User: How can a small helical binder cover a long, greasy surface while accommodating the charges scattered along it? The target is RAB6-interacting golgin from Paniceae, and the binder is a 73-residue minibinder.

Target: MRIPVFRAVRHMADRAKLTKTREEEDLYKRQAQEVHQLIHFLEDSRPRIVGTIDRLKRRRAELAKEMEQVTREITAEEKRLQELPSVIADLKRERQHLAHEALKLHRHMSEVPGSAEDDQRVLDSADQIRRRAIAAINALLGDL

Starting binder: SRRRRHLEIIRAGLRNIKGMWQDALRQIEAKLASGGLSDARRLEIEAKAETARDQIANKESMIREVEADIARV

The predicted pose of the binder on its target:
């Protein structure tokens, strides 16, 4: 009768199955511990992420202010550039007017008058040209 | 002669006007030298200086013509 041998083979098979089950249990326990550590790490990182978001929001607000300031500066310079041709054209017209007044004085001098009235007209024309020059200079210097 | 006197009045007037433009140019050049100007503002003020220089040159030319006329009287 070999009953002791039959029982020994079954005991060995049961221990082998138990060992395999413990190895599977240990694997699940290690995996669970790794997940737990990952959860802990992610929870601990939450305050740092919130702080980074707040810092980036403040930086965005600062950049928006800088952009607004630069935009206002561009608009102001564009307006100045747009007005320049008109200012220059006004001054060119005044230069032409002064040249024409000087020519009128020269032509008046070329007439042959023999009286004190003619002398006074020359003086009056010279004074008018002087006053117009003063006005042109004041206009040029007015926003210096 | 009366013609000579009239020419001398015109010459004196032109010299006076030239002097006023020279004073304006000095003020403009002082502003350019003072600093603190944007590039755009500097260009505006440089254009004013060029206008003043053009006026000075124009009056110099007119004075030379009048002086030539005086010499022929």
């Amino acid at each position: 009768m070999r009953i002791p041998v039959f029982r020994a083979v079954r005991h060995m098979a049961d221990r082998a199955k138990l060992t395999k089950t413990r190895e599977e249990e240990d694997l699940y326990k290690r995996q669970a511990q790794e997940v737990h550590q990952l959860i802990h790490f992610l929870e601990d990182s939450r305050p740092r992420i919130v702080g980074t978001i707040d810092r980036l929001k403040r930086r965005r607000a600062e950049l928006a202010k800088e952009m607004e300031q630069v935009t206002r500066e561009i608009t102001a310079e564009e307006k100045r550039l747009q007005e320049l041709p008109s200012v220059i054209a006004d001054l060119k017209r005044e230069r032409q007017h002064l040249a024409h007044e000087a020519l009128k004085l020269h032509r008046h001098m070329s007439e042959v008058p023999g009286s004190a009235e003619d002398d006074q007209r020359v003086l009056d024309s010279a004074d008018q040209i002087r006053r117009r020059a003063i006005a042109a200079i004041n206009a040029l210097l007015g926003d210096l | 002669s009366r013609r000579r006197r009239h020419l001398e009045i015109i010459r004196a007037g032109l010299r006076n006007i030239k002097g006023m433009w020279q004073d304006a140019l000095r003020q403009i050049e002082a502003k350019l030298a003072s600093g603190g100007l944007s590039d755009a503002r500097r260009l505006e003020i440089e254009a004013k200086a060029e206008t003043a220089r053009d006026q000075i040159a124009n009056k110099e030319s007119m004075i030379r013509e009048v002086e030539a006329d005086i010499a022929r009287v």

Reply: It needs nonpolar side chains that fit against the target's helices, and polar ones that suit the neighboring charges. Every structure and outcome here is computed, and none is measured.

User: What does I28L+A40M+D54N do?

Reply: It makes a poorer predicted binder, so the start remains the current lead. The binder's Ile28 lies against target Leu141 and Leu144, while its Ala40 and Asp54 make little or no contact. The new design has no reliable placement, leaving the cause unclear.

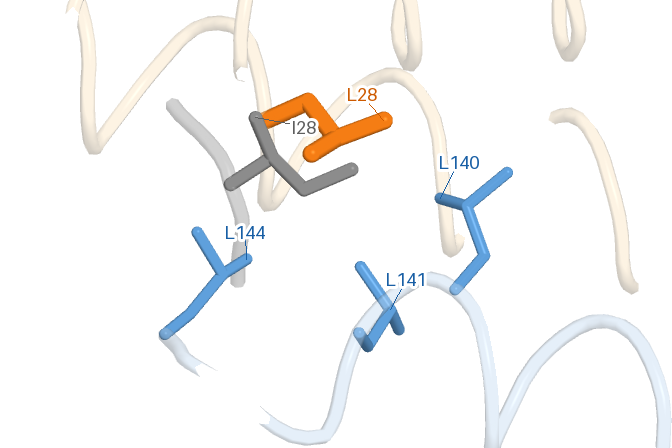
I28L near target Leu140, Leu141 and Leu144, with the old side chain gray, the new one orange and target residues blue. Throughout, dashed lines are the polar contacts of just the one model drawn; the text follows the consensus of the predictions, so the two can differ.

User: And A24G+T51S+D54E?

Reply: This too is a poorer predicted binder, with an uncertain pose. Binder Ala24 and Thr51 rest on target Leu141 and Leu140, respectively. Trimming them may cost nonpolar contact, and glycine may loosen the helix, but no change is isolated.

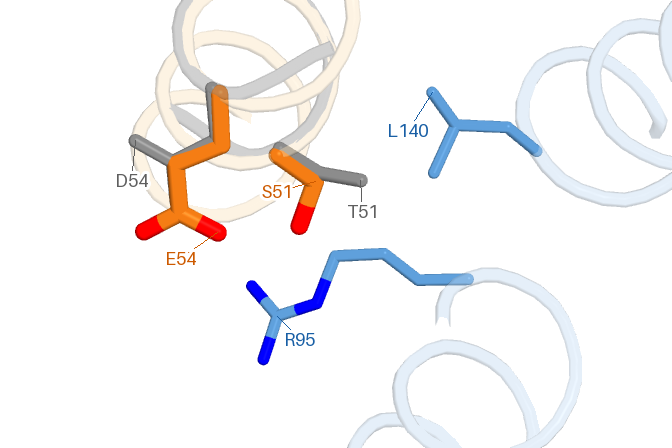
T51S and D54E on the earlier pose, with target Arg95 and Leu140.

User: What about L14N+W21Y+Q27M?

Reply: The result is a better predicted binder and becomes the current lead. Binder Trp21 covers target Ala136, Ile137 and Leu140, whereas the smaller tyrosine keeps only Ile137. Binder positions 14 and 27 make little or no contact either way. The pose shifts, bringing binder Met20 onto target Leu91 and binder Ile28 onto target Leu140, so the gain may come from reseating the helix.

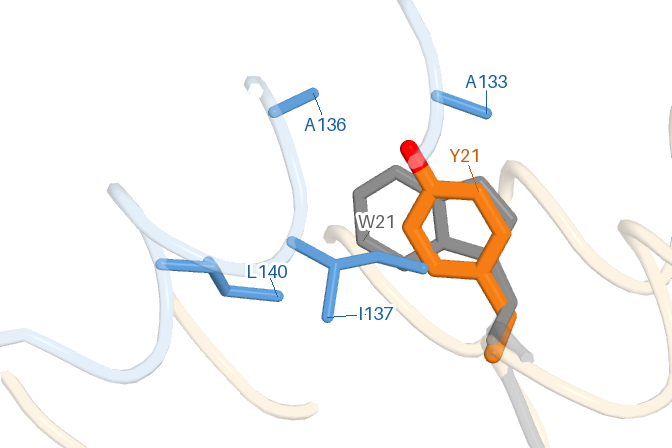
W21Y overlaid in the new pose, with target Ala136, Ile137 and Leu140.

User: How does I9L fare?

Reply: It is a far poorer predicted binder. Binder Ile9 nestles among target Leu105, Val122 and Leu123, and with leucine no dependable pose emerges. The two are equal in size, which suggests that branching matters here.

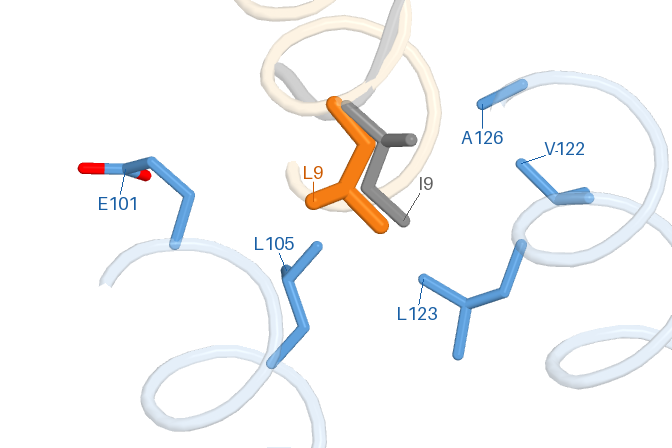
I9L on the earlier pose, with target Leu105, Val122 and Leu123.

User: What comes of M20V+D23Y+I28Y+G36N?

Reply: A far poorer predicted binder, without a clear pose. The changes remove a possible repulsion between binder Asp23 and target Asp90, but also replace binder Met20 and Ile28, both on nonpolar patches, and binder Gly36, whose backbone hydrogen-bonds to target Gln69. Their effects cannot be separated.

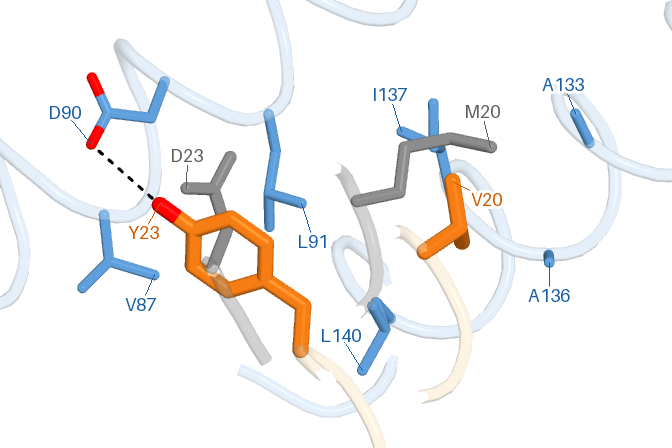
M20V and D23Y, with target Val87, Asp90, Leu91 and Ile137.

User: And N16Y?

Reply: That design is a far poorer predicted binder. Binder Asn16 sits against target Leu98, and the tyrosine version cannot be placed reliably. The ring may not fit this lead's arrangement.

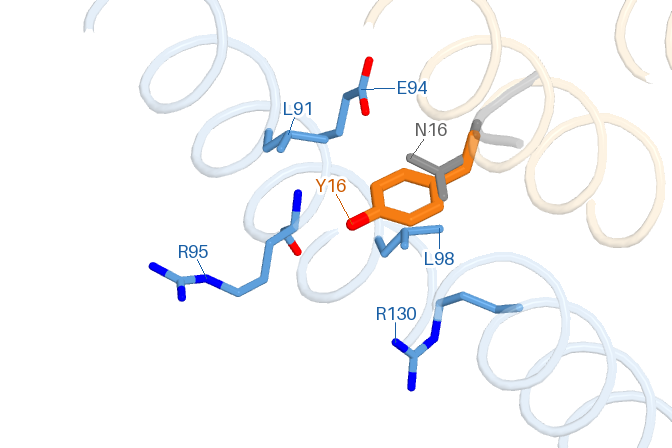
N16Y on the earlier pose, with target Glu94, Arg95, Leu98 and Arg130.

User: What about N16H+I28F+G36T?

Reply: Again the predicted binder is far poorer, and its pose is unresolved. Rings replace the binder side chains facing target Leu98 and the Leu140, Leu141 and Leu144 cluster, while the binder's loop loses a flexible glycine. Any of these could contribute.

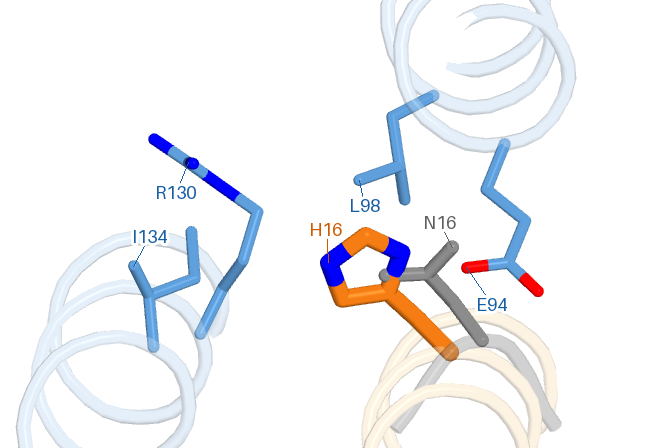
N16H on the earlier pose, with target Glu94, Leu98 and Arg130.

User: What does G13T do?

Reply: It gives a better predicted binder, which is carried forward. Binder Gly13 has no lasting contact, but threonine reaches target Ala126, plausibly filling space above that small side chain. The pose shifts, settling binder Met27 onto target Leu141 and parting binder Asp23 from target Asp90.

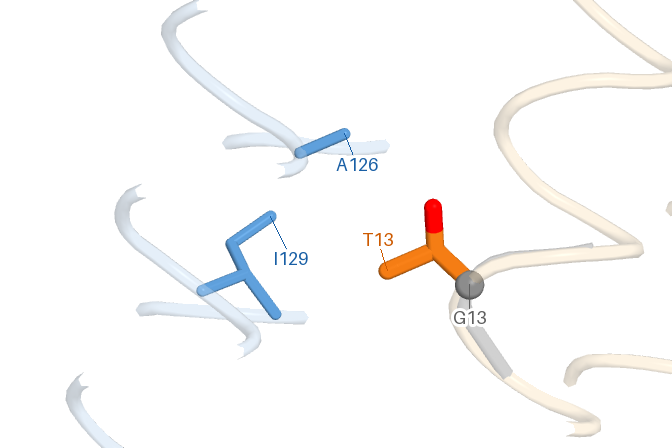
G13T overlaid in the new pose, with target Ala126 and Ile129.

User: How about I9L+N16Y+D23A+R72A?

Reply: This is a far better predicted binder and takes over as the current lead. Binder Leu9 keeps isoleucine's contacts with target Val122 and Leu123 and adds Glu101, Ala102 and Ala126. Where binder Asn16 only grazes target Arg130, tyrosine lies against it and against target Glu94, Arg95 and Leu98; long charged side chains offer carbon stems that can support a ring. Binder Ala23 and Ala72 make little or no contact.

I9L and N16Y each hurt when made alone in an earlier lead. Binder Thr13, the shifting pose or the accompanying changes may be what lets them fit now.

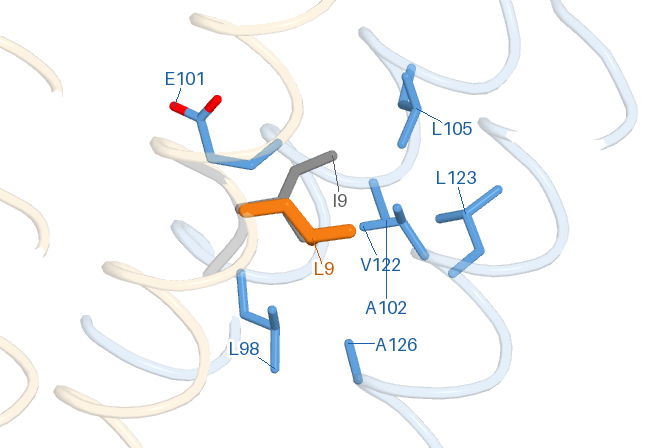
I9L overlaid in the new pose, with target Glu101, Ala102, Val122, Leu123 and Ala126.

User: What happens with L9I+T13G+Y16N+M27Q?

Reply: Restoring these starting residues yields a far poorer predicted binder. Binder positions 9 and 13 both lose target Ala126, and position 16 loses target Arg95 and Arg130. Binder Gln27 hydrogen-bonds to target Arg80 instead of covering Leu141, which apparently does not repay the lost packing.

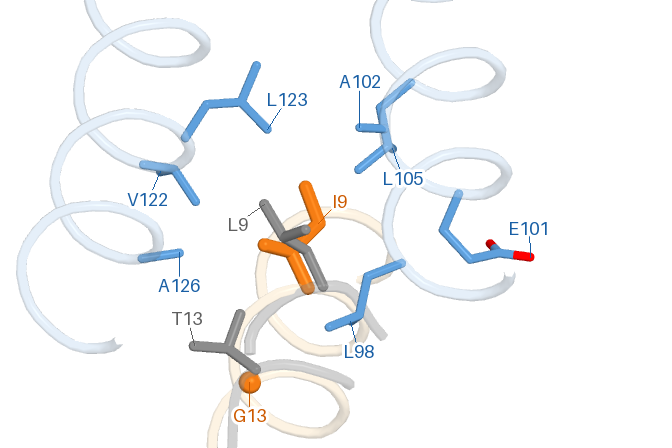
L9I and T13G, with target Leu98, Leu105, Val122 and Ala126.

User: And I28W?

Reply: It makes a far poorer predicted binder, with no trustworthy pose. Binder Ile28 fits among target Leu140, Leu141 and Leu144, where tryptophan is probably too bulky despite being hydrophobic.

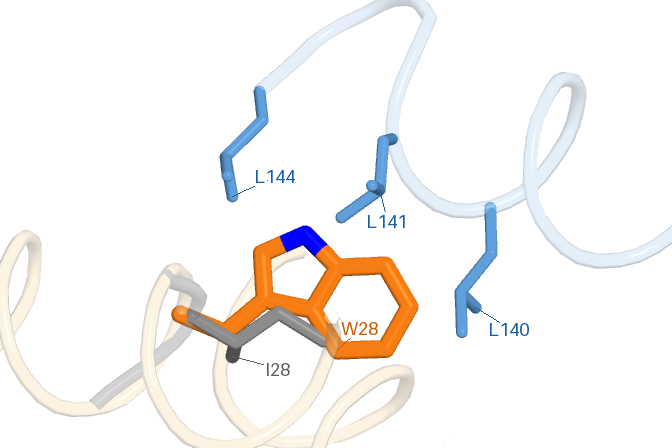
I28W on the earlier pose, with target Leu140, Leu141 and Leu144.

User: What about R5L+L9N+A12K+G35T?

Reply: The design is a far poorer predicted binder. Binder Leu5 lacks arginine's hydrogen bond to target His108, polar Asn9 only skims the pocket that leucine fills, and Lys12 gives up alanine's close fit against target Leu98 and Glu101. Binder position 35 stays peripheral. The loss may be shared along the first helix.

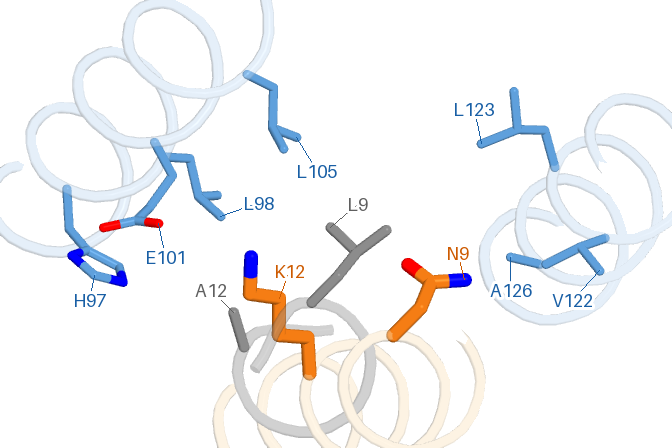
L9N and A12K, with target Leu98, Glu101, Val122 and Ala126.

User: How does E8Y+E44Q+I45R compare?

Reply: It is a comparable predicted binder, so the current lead stays. Replacing binder Glu8 removes both a salt bridge to target Lys104 and a likely repulsion from target Glu101, which may cancel. Binder Gln44 gains a hydrogen bond to target Asp143, and binder Arg45 meets target Leu144 as isoleucine does.

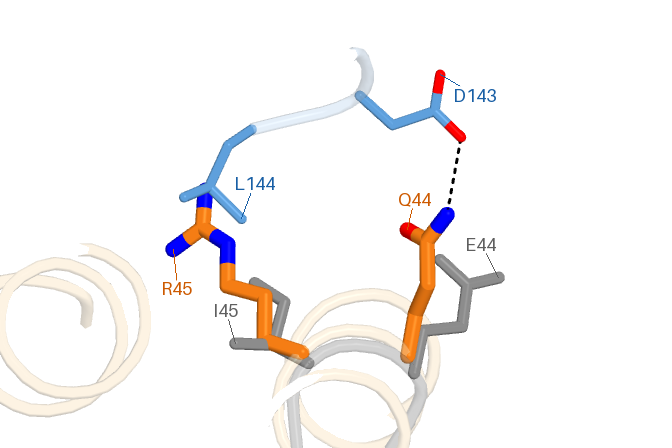
I45R and E44Q, with target Asp143 and Leu144.

User: And Y16R+A24R+R26H?

Reply: A far poorer predicted binder results, its placement uncertain. Arginine at binder position 16 would face target Arg95 and Arg130, and at position 24 would put bulk and charge against target Leu141. Either could hurt, as could replacing binder Arg26, which leans on target Val87.

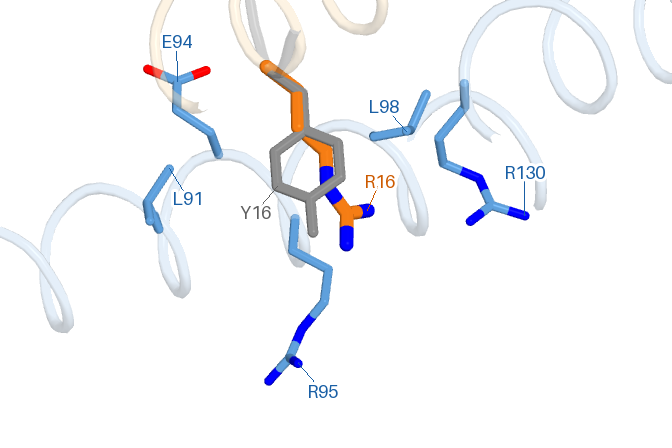
Y16R on the earlier pose, with target Glu94, Arg95, Leu98 and Arg130.

User: What does I28L do alone?

Reply: Predicted binding is about the same, and the change is not kept. Leucine meets target Leu140, Leu141 and Leu144 just as isoleucine does, so this patch seems to accept either shape.

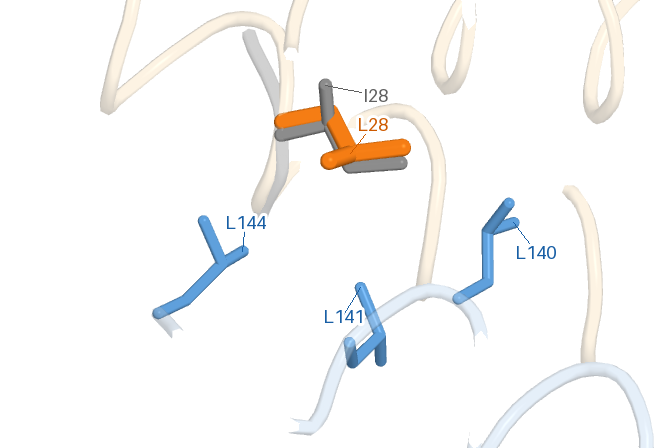
I28L, with target Leu140, Leu141 and Leu144.

User: What about E8N+G19F+A23Y?

Reply: It is a far poorer predicted binder. Binder Phe19 gains firmer contact with target Leu91, but binder Tyr23 finds no steady partner and Asn8 lacks the salt bridge to target Lys104. Binder Arg5 also loses its hydrogen bond to target His108, and binder His6 leaves target Leu105 and Asp118. Added bulk may disturb the fit farther along the helix.

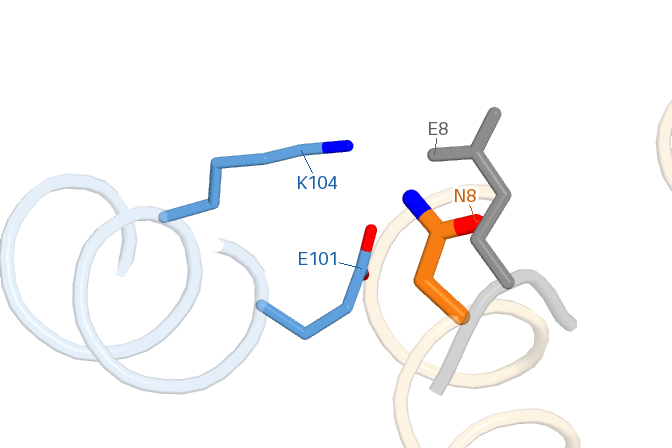
E8N, with target Glu101 and Lys104.

User: How does L9I fare?

Reply: This change alone makes a far poorer predicted binder. Unlike binder Leu9, isoleucine touches target Leu105 but misses Ala102, Leu123 and Ala126. Since an earlier lead prefers isoleucine, the better shape appears to depend on the surrounding binder residues.

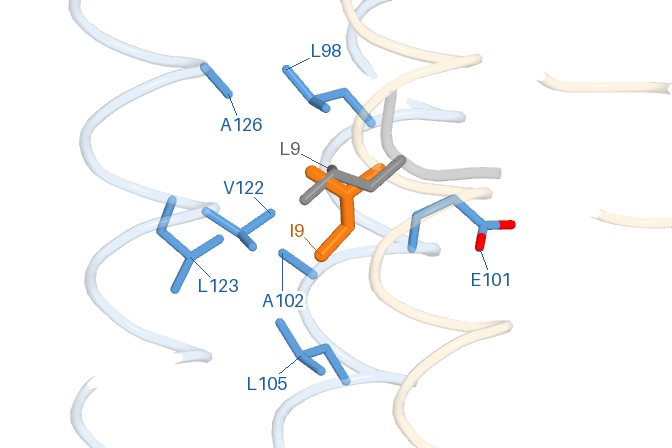
L9I, with target Ala102, Leu105, Leu123 and Ala126.

User: And R5Y+H6Y+I28Q?

Reply: That is a far poorer predicted binder, lacking a settled pose. In the current lead, binder Arg5 and His6 hydrogen-bond to target His108 and Asp119, respectively. Tyrosines may not reproduce those bonds, and glutamine would put a polar amide among the target leucines around binder position 28.

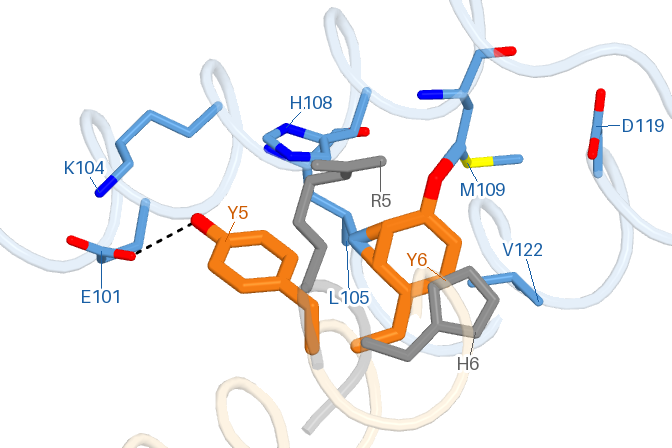
H6Y and R5Y, with target Leu105, His108, Asp119 and Val122.

User: Which design is best overall, and what does this target want?

Reply: The best carries I9L+G13T+L14N+N16Y+W21Y+D23A+Q27M+R72A. It is a far better predicted binder than the start, with a confidently modelled interface.

Final binder: SRRRRHLELIRATNRYIKGMYQAALRMIEAKLASGGLSDARRLEIEAKAETARDQIANKESMIREVEADIAAV

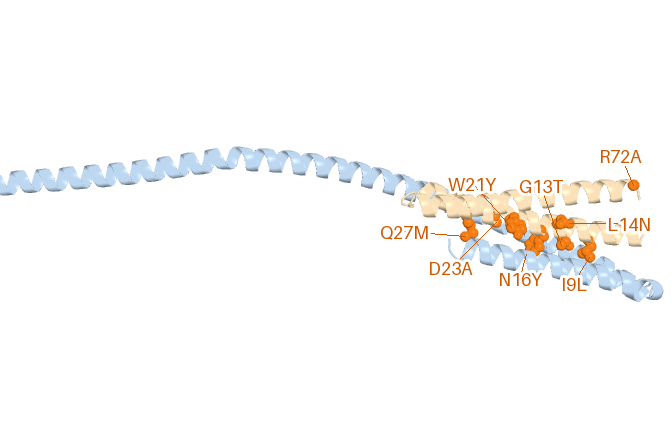
The final complex, with the target pale blue, the binder pale orange and side chains that differ from the start as orange spheres.

The predictions favor a closely fitted, largely nonpolar face on the binder's first helix. They favor Thr13 over target Ala126 and, in that setting, binder Leu9 beside target Ala102, Val122 and Leu123, together with binder Tyr16 between target Leu98 and Arg130. Binder Ile17, Met20, Tyr21, Ala24 and Met27 continue the face, though their separate contributions are unknown. At binder position 28, isoleucine or leucine suits the target's leucine cluster. Polar contacts flank this face, from binder Arg5 and His6 to target His108 and Asp119, and from binder Arg41 and Lys48 to target Asp143.

The predictions disfavor tryptophan at binder position 28 and, in the final setting, isoleucine at 9. Less certainly, because those changes come in groups, they disfavor polar side chains at 9 or 28, arginine at 16 or 24, and rings at 19 or 23.